The starting design is a 121-residue nanobody that sits against an Imm33 domain-containing immunity protein from Actinomycetes, mainly through its CDR1 and CDR2 loops. Every structure and effect described here is predicted, and none rests on a binding measurement.

Target sequence: MEFIPNAGACLATLNVINRTGVVRWMVRVPSQMPADNGWQIMSHLDTTEYLNDLANWQIVDFNDLCAIEPALIGIWDMPVGSDLQIVRDDRIRIFDTPTGREIPVEAWYVPPDKRA

Starting nanobody: QVQLVESGGGMVQPGGSLRLSCAASGFISIIYSMSWVRRAPGKGPEWVSTITSFFGFTSYAESVEGRFTISRDNAKNTLYLQMNSLKPEDTALYYCAKHRLTDDPHDYDYWGQGTQVTVSS

A model of the two together, with the target as the first chain:
Amino acid sequence: MEFIPNAGACLATLNVINRTGVVRWMVRVPSQMPADNGWQIMSHLDTTEYLNDLANWQIVDFNDLCAIEPALIGIWDMPVGSDLQIVRDDRIRIFDTPTGREIPVEAWYVPPDKRA
Amino acid sequence: QVQLVESGGGMVQPGGSLRLSCAASGFISIIYSMSWVRRAPGKGPEWVSTITSFFGFTSYAESVEGRFTISRDNAKNTLYLQMNSLKPEDTALYYCAKHRLTDDPHDYDYWGQGTQVTVSS
């Protein structure tokens, strides 16, 4: 399923890809390859030791992760340097990690085919 | 809190080798690019080498290419610089530096205290 045209690939931990954990922490770094969109997607189960082991990461299609966690569609176009957390209370909320401020839903990316 | 502690410096004769280490703590090291930067007496900082986040692409200043090798062990949260065929002009205080998550390749936010390398007969 393609939610976002030309979204490219990113890095995600195995806990995200295998659905062992839920997406919790998202960081965007500069692209290192043409297809690399720079996103790094981590789960709530990922400890420091787990994250520092490259064997626990895979390169994956960003749209495939959006199928696992649709909230990732909303972060798609946020800039390099973004450091975000997702919180699931009575609704899905996204926060800027450095400031602790919520990213309002009005600022979330909306795919072209979903815009009225 | 981010800490970077360099070690492995010392005195060595020209043509010798040293291996520098940088013990990192307070951040998830695989997420960030890391660099070695050196400062010779009376001179400004000189970039030596970078290893990128995740994919680990390496780059080197022309003056050290072919002689120095940057590497890291993410499990130990440690950055290394293997220095071979050392020359007197390599004499400097060597720092490891952590990059910010920006497009600027020389945008560092933390440095260690440095480790002294002295190459002399």

Residues are numbered sequentially along each chain, not by an antibody scheme. In CDR1, I28 and I31 lie against a largely hydrophobic patch formed by target W25, M42, T48 and L51, while binder S29 and I30 hydrogen-bond to target N52. In CDR2, T52 and S53 hydrogen-bond to target Q32. Binder F54 rests on target strand residues L11, Q40 and W57, and binder F55 and F57 cover the target loop carrying Q32 and M33. From CDR3, L101 reaches target V27 and G81. This nanobody is the initial working design, and each variant is compared with the working design from which it is made.

The first variant, Y108F in CDR3, is predicted to bind about as tightly as the start. Neither ring makes a lasting contact with the target, so removing the hydroxyl probably leaves the interface undisturbed. The working design keeps its tyrosine.

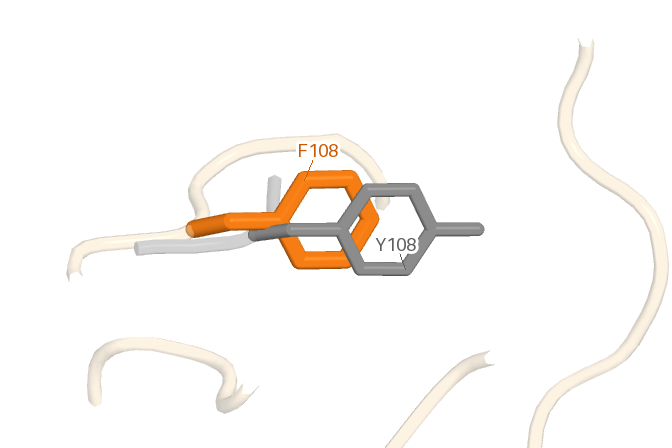
Y108F, with the old side chain in gray and the new in orange; target residues, blue in these close-ups, are too distant to appear here. In every panel, a dashed line is a polar contact in that particular model; the description keeps to bonds found in a majority of the models.

With F57Y in CDR2, the nanobody is predicted to bind more weakly. Phenylalanine lies against both Q32 and M33 of the target, whereas tyrosine retains only Q32. The added hydroxyl may shift the ring away from methionine, ordinarily a good partner for an aromatic face, and the change is dropped.

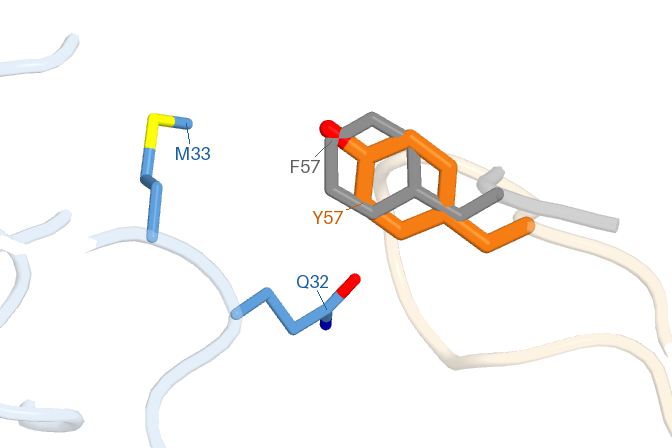
F57Y beside target Q32 and M33.

F54L, also in CDR2, is predicted to bind more tightly and becomes the working design. Leucine meets the same target residues as phenylalanine: L11, Q40 and W57. Around it, binder I31 now reaches target W57, binder S53 hydrogen-bonds to target Q40, and binder F55 meets target D36, although S29 and I30 give up their hydrogen bonds to target N52. The smaller side chain plausibly lets its neighbors settle closer to the strands.

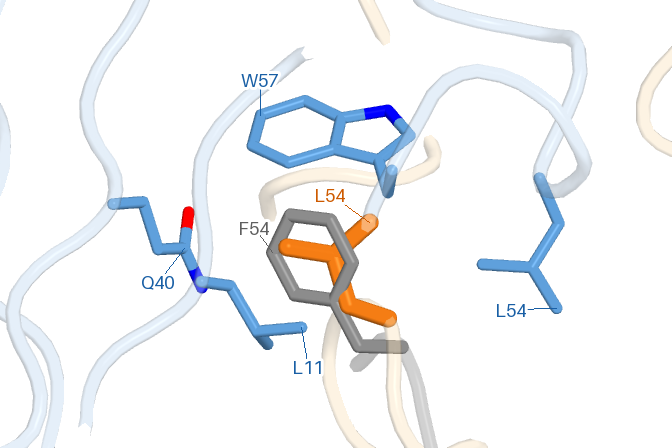
F54L among target L11, Q40, L54 and W57.

The change F57T gives a variant that is predicted to bind more weakly, so phenylalanine stays. Threonine only grazes target Q32 and loses M33, and a contact gained between framework N74 and target N52 does not compensate. As with tyrosine, the loss of M33 suggests that covering this methionine matters.

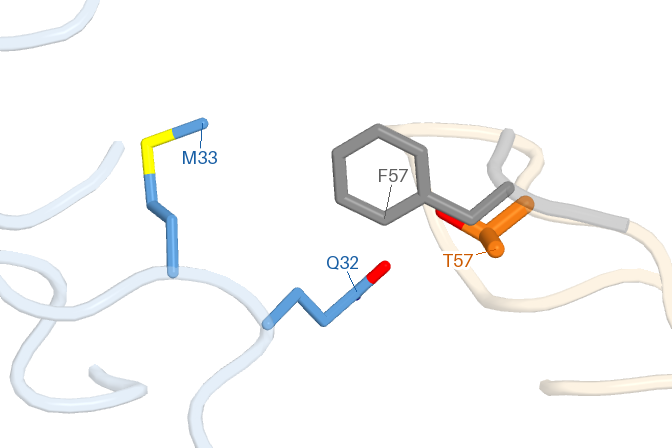
F57T with target residues Q32 and M33.

In CDR3, L101P is predicted to tighten binding and is carried forward. In the working design, leucine touches target V27, V29, G81 and D83. Proline keeps V29 and G81 and adds a main-chain hydrogen bond with the latter. Elsewhere, binder I31 gains a backbone hydrogen bond to target Q40 and contact with M42, and framework N74 meets target N52. Because proline restricts the backbone, it may hold CDR3 in a shape that helps CDR1 to seat.

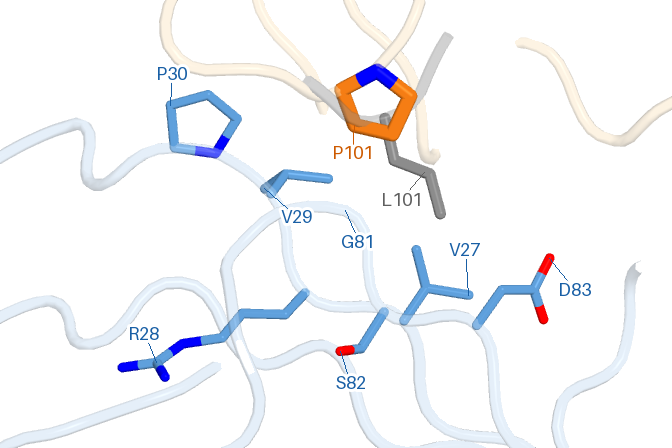
L101P near target V27 to P30 and G81 to D83.

Shortening binder position 54 through L54V yields a nanobody predicted to bind more weakly. Valine still meets target L11 and W57 but no longer reaches Q40. It is shorter than leucine and branches closer to the backbone, so it probably underfills the site. Leucine is retained.

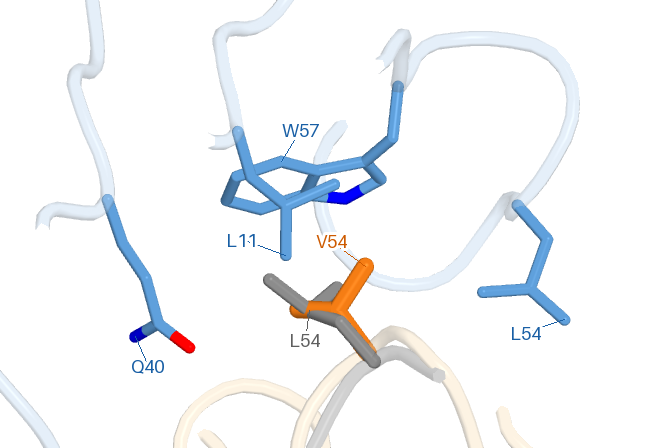
L54V in the binder, with target L11, Q40, L54 and W57.

I31L in CDR1 leaves predicted binding essentially unchanged and is not adopted. Leucine reproduces the contacts of isoleucine with target W25, M42 and W57, along with the backbone hydrogen bond to Q40, though binder I28 slips off target L51. This hydrophobic patch appears to accept either branching pattern.

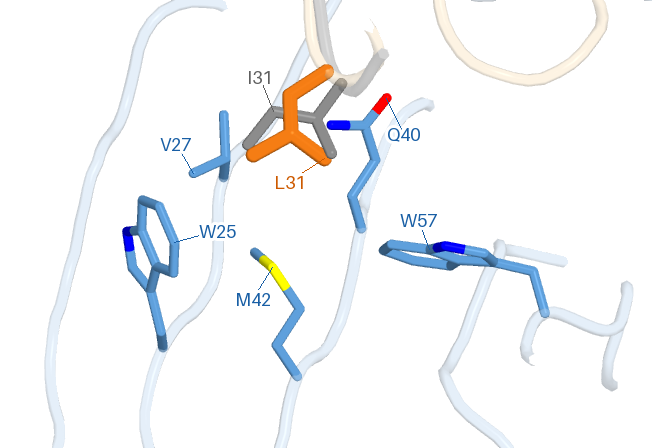
I31L against target W25, V27, Q40, M42 and W57.

The CDR2 variant S53D is predicted to bind much more weakly and is set aside. Serine hydrogen-bonds to both Q32 and Q40 of the target, linking a loop to a strand. Aspartate still bonds to Q32 but loses Q40 and the backbone bond to Q32. Neighboring binder T52 also exchanges its hydrogen bond to Q32 for simple contact, and binder I31 leaves target M42. A larger, charged group that cannot donate a hydrogen bond as a hydroxyl does seems to disrupt this polar network.

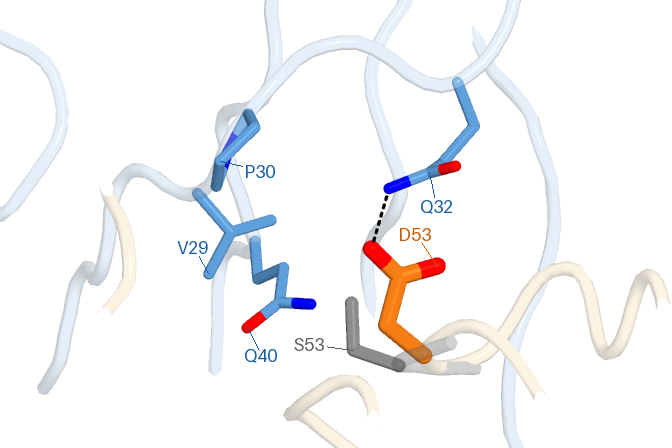
S53D alongside target V29, P30, Q32 and Q40.

When CDR3 carries T102W, predicted binding is far weaker, and threonine remains. Threonine only brushes target P30 and V80, while tryptophan lies against G81. The contacts alone do not explain so large a loss, though the bulky indole may be hard to accommodate beside this target loop.

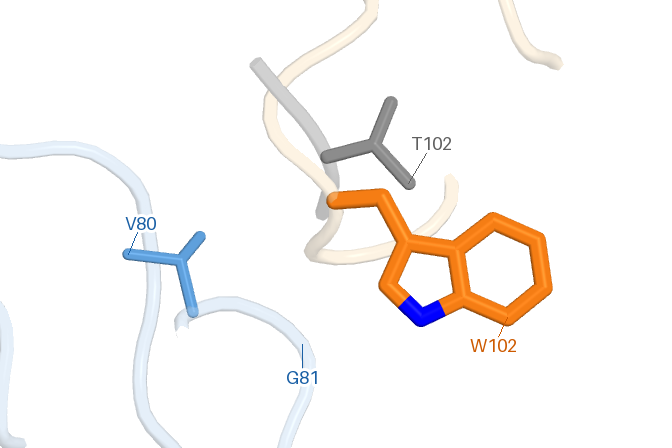
T102W next to target V80 and G81.

S53Y is predicted to bind much more weakly than the working design and is discarded. The variant cannot be placed on the target with confidence, so its contacts are unknown. A reasonable inference is that a phenol ring does not fit where the small serine bridges target Q32 and Q40.

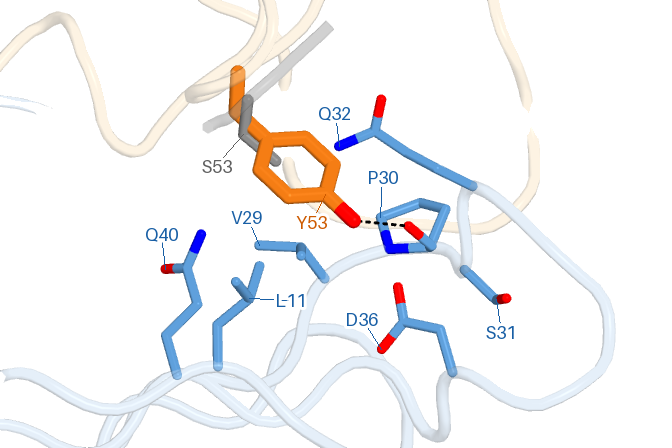
S53Y with target L11, V29 to Q32, D36 and Q40.

For I31M, the predicted affinity is about the same, and isoleucine stays. Methionine keeps target W25, M42 and the backbone hydrogen bond to Q40, while trading W57 for V27. Together with the leucine variant, this suggests that hydrophobic bulk matters more than exact shape at binder position 31.

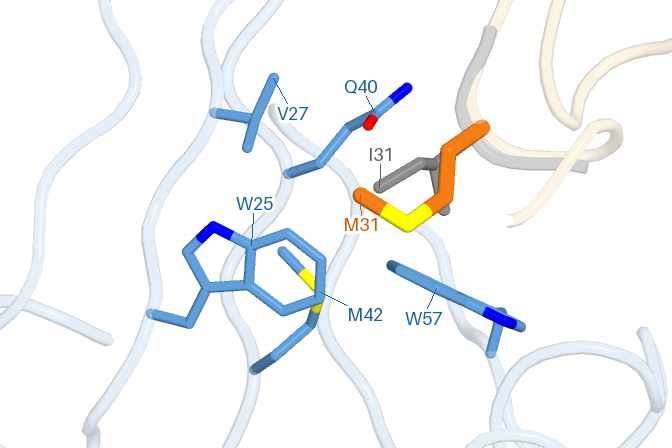
I31M among target W25, V27, Q40, M42 and W57.

One residue further along CDR1, Y32S is predicted to bind far more weakly and is not kept. Tyrosine makes only glancing contact with target W25, V27 and D83, and serine makes none that persists. Such light contacts hardly account for the size of the effect. The ring may instead support the conformation of the binder's own loops.

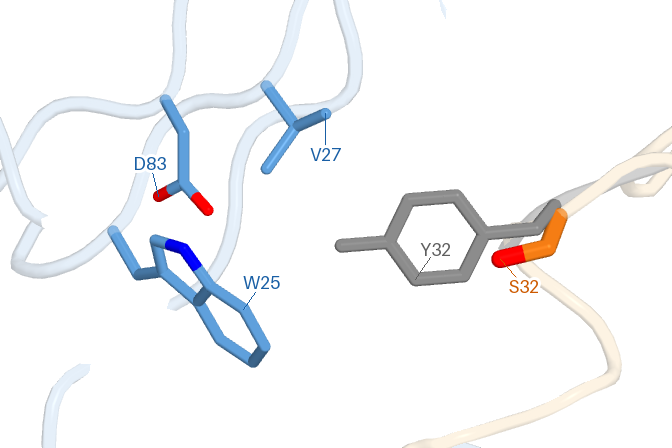
Y32S near target W25, V27 and D83.

P101H brings a large fall in predicted affinity, so proline is retained. Histidine lies on target V27 and V29 and preserves the main-chain hydrogen bond with G81, and binder D103 gains contact with target V80. However, binder I31 loses its backbone bond to target Q40 and its contact with M42, both of which arrived with proline. The benefit of proline may therefore lie in how the rest of the nanobody sits, more than in the bond to G81.

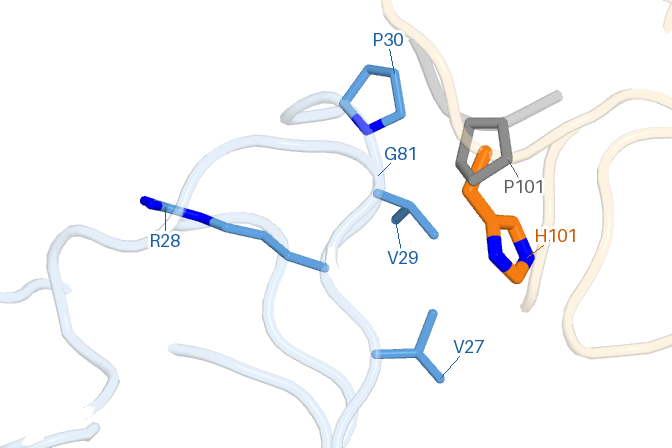
P101H beside target V27, R28, V29, P30 and G81.

Restoring the original CDR2 residue with L54F gives a variant predicted to bind much more weakly. The ring touches target L11, Q40 and W57 just as leucine does, but CDR1 loosens: I30 loses target N52, and I31 loses target W57 and its backbone bond to Q40. The larger side chain seems to prop its neighbors away from the surface, and the working design keeps leucine.

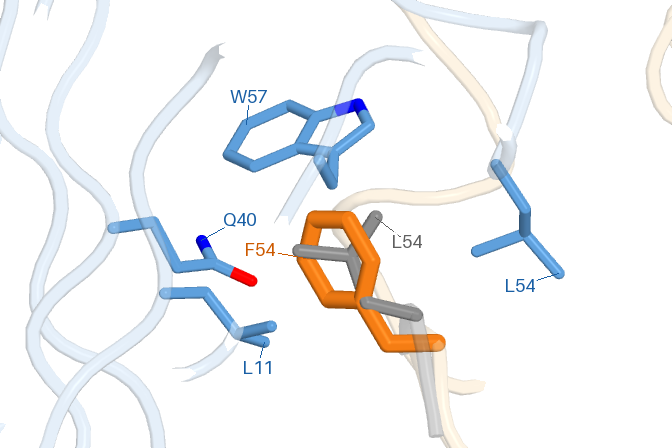
L54F in the binder, shown with target L11, Q40, L54 and W57.

With T102S in CDR3, the nanobody is predicted to bind more tightly, and this variant becomes the working design. Serine, like threonine, only skims target P30 and V80, and binder P101 actually loses both its contact and its hydrogen bond with target G81. The contacts do not explain the gain, although a preference for little bulk here would fit both this result and that for tryptophan.

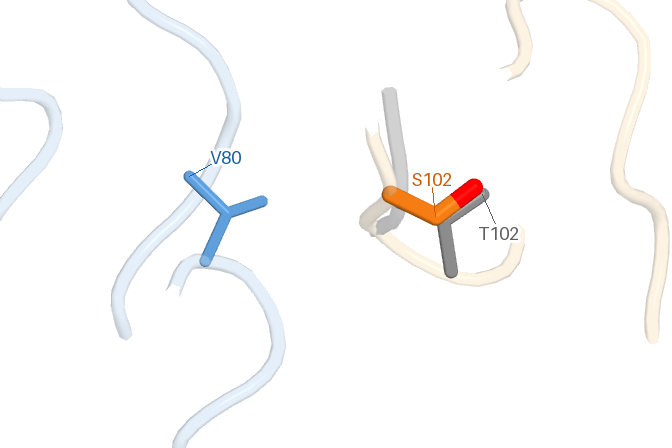
T102S next to target V80.

On this new background, L54F is again predicted to bind far more weakly and is rejected. Phenylalanine adds the target's own L54 to its contacts with L11, Q40 and W57. Yet binder I30 loses target N52, binder I31 loses target W57, and binder S53 no longer hydrogen-bonds to target Q40. Extra contact at one residue apparently cannot repay what is lost around it.

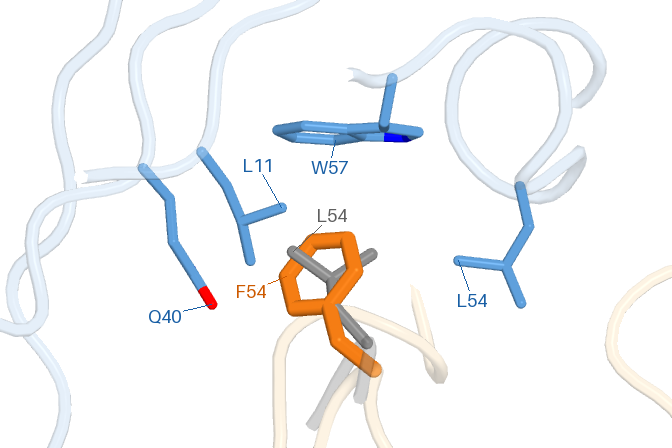
Binder change L54F amid target L11, Q40, L54 and W57.

The adjacent change F55I greatly weakens predicted binding, so phenylalanine remains. Its ring spans target L11, Q32, M33, D36 and I59, whereas isoleucine falls short of D36 and I59. A new contact between binder L54 and target L54 does not offset this. The site probably needs the reach and flat face of an aromatic ring in addition to hydrophobicity.

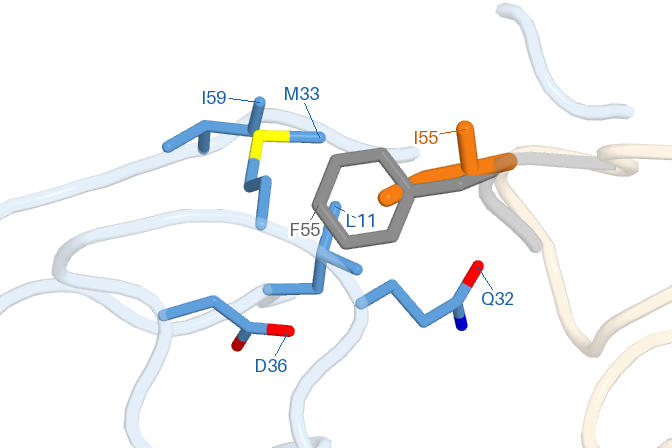
F55I with target L11, Q32, M33, D36 and I59.

The variant S53E is predicted to bind much more weakly and is not taken forward. No reliable arrangement of the complex emerges, so the fate of the hydrogen bonds to target Q32 and Q40 cannot be traced. Since neutral tyrosine also fares badly, charge is unlikely to be the whole cause; every replacement tried here is larger than serine.

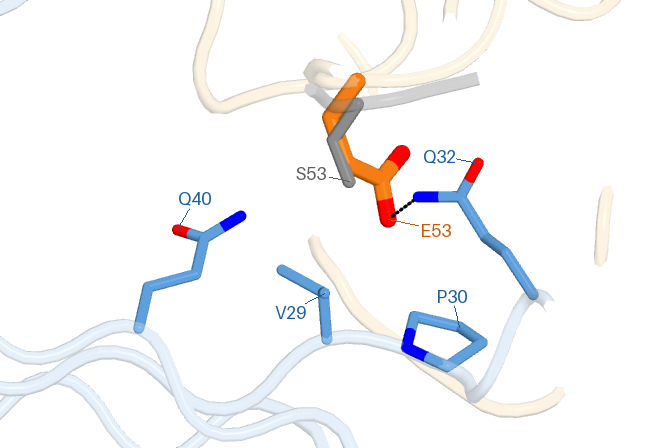
S53E near target V29, P30, Q32 and Q40.

In CDR1, I30L is predicted to bind about as tightly as the working design, which keeps isoleucine. Leucine holds the same contacts with target N52 and L54 and adds a backbone hydrogen bond to N52. Binder I28 and N77 also engage N52, while framework N74 lets go of it. The interactions around this asparagine seem to be redistributed with little net effect.

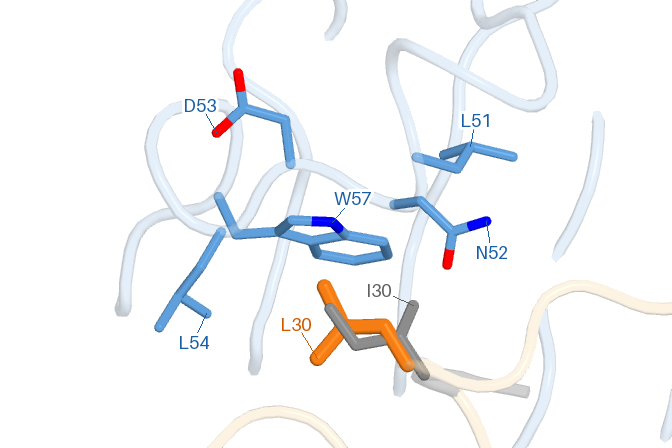
I30L alongside target L51, N52, D53, L54 and W57.

The best design overall combines F54L, L101P and T102S. It is predicted to bind much more tightly than the start, and its interface is modelled with confidence.

Final nanobody: QVQLVESGGGMVQPGGSLRLSCAASGFISIIYSMSWVRRAPGKGPEWVSTITSLFGFTSYAESVEGRFTISRDNAKNTLYLQMNSLKPEDTALYYCAKHRPSDDPHDYDYWGQGTQVTVSS

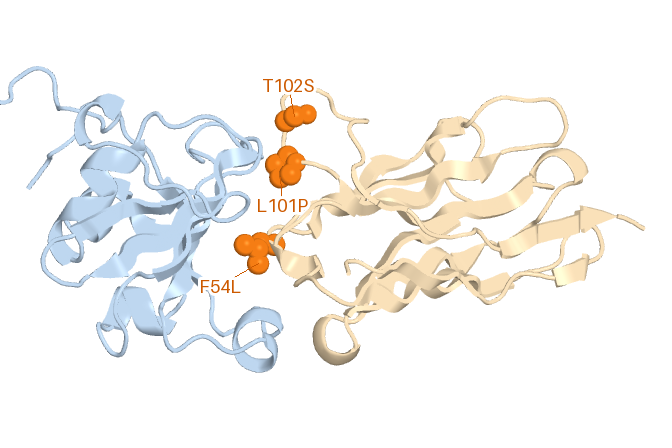
The whole final complex, with the target in pale blue, the binder in pale orange and the side chains that differ from the start as orange spheres.

The predictions favor a binder whose CDR2 carries the core of the interface with closely matched side chains. They call for a small serine at 53 to hydrogen-bond with target Q32 and Q40, and leucine at 54 to fit against target L11, Q40 and W57. Phenylalanines at 55 and 57 cover the target loop at Q32 and M33. CDR1 supplies more tolerant hydrophobic contacts: isoleucine or leucine serves at 30, and either of these or methionine at 31, over target W25 and M42. Tyrosine at 32 is worth keeping despite its light contact. In CDR3, the preference is for proline at 101, against target V29, followed by serine at 102.

The changes to avoid, according to the same predictions, are larger or acidic residues at 53, phenylalanine or valine at 54, isoleucine at 55, tyrosine or threonine at 57, serine at 32, histidine at 101 and a bulky ring at 102. On this target, a side chain that lets its neighbors stay seated tends to fare better than one that merely touches more of the surface itself.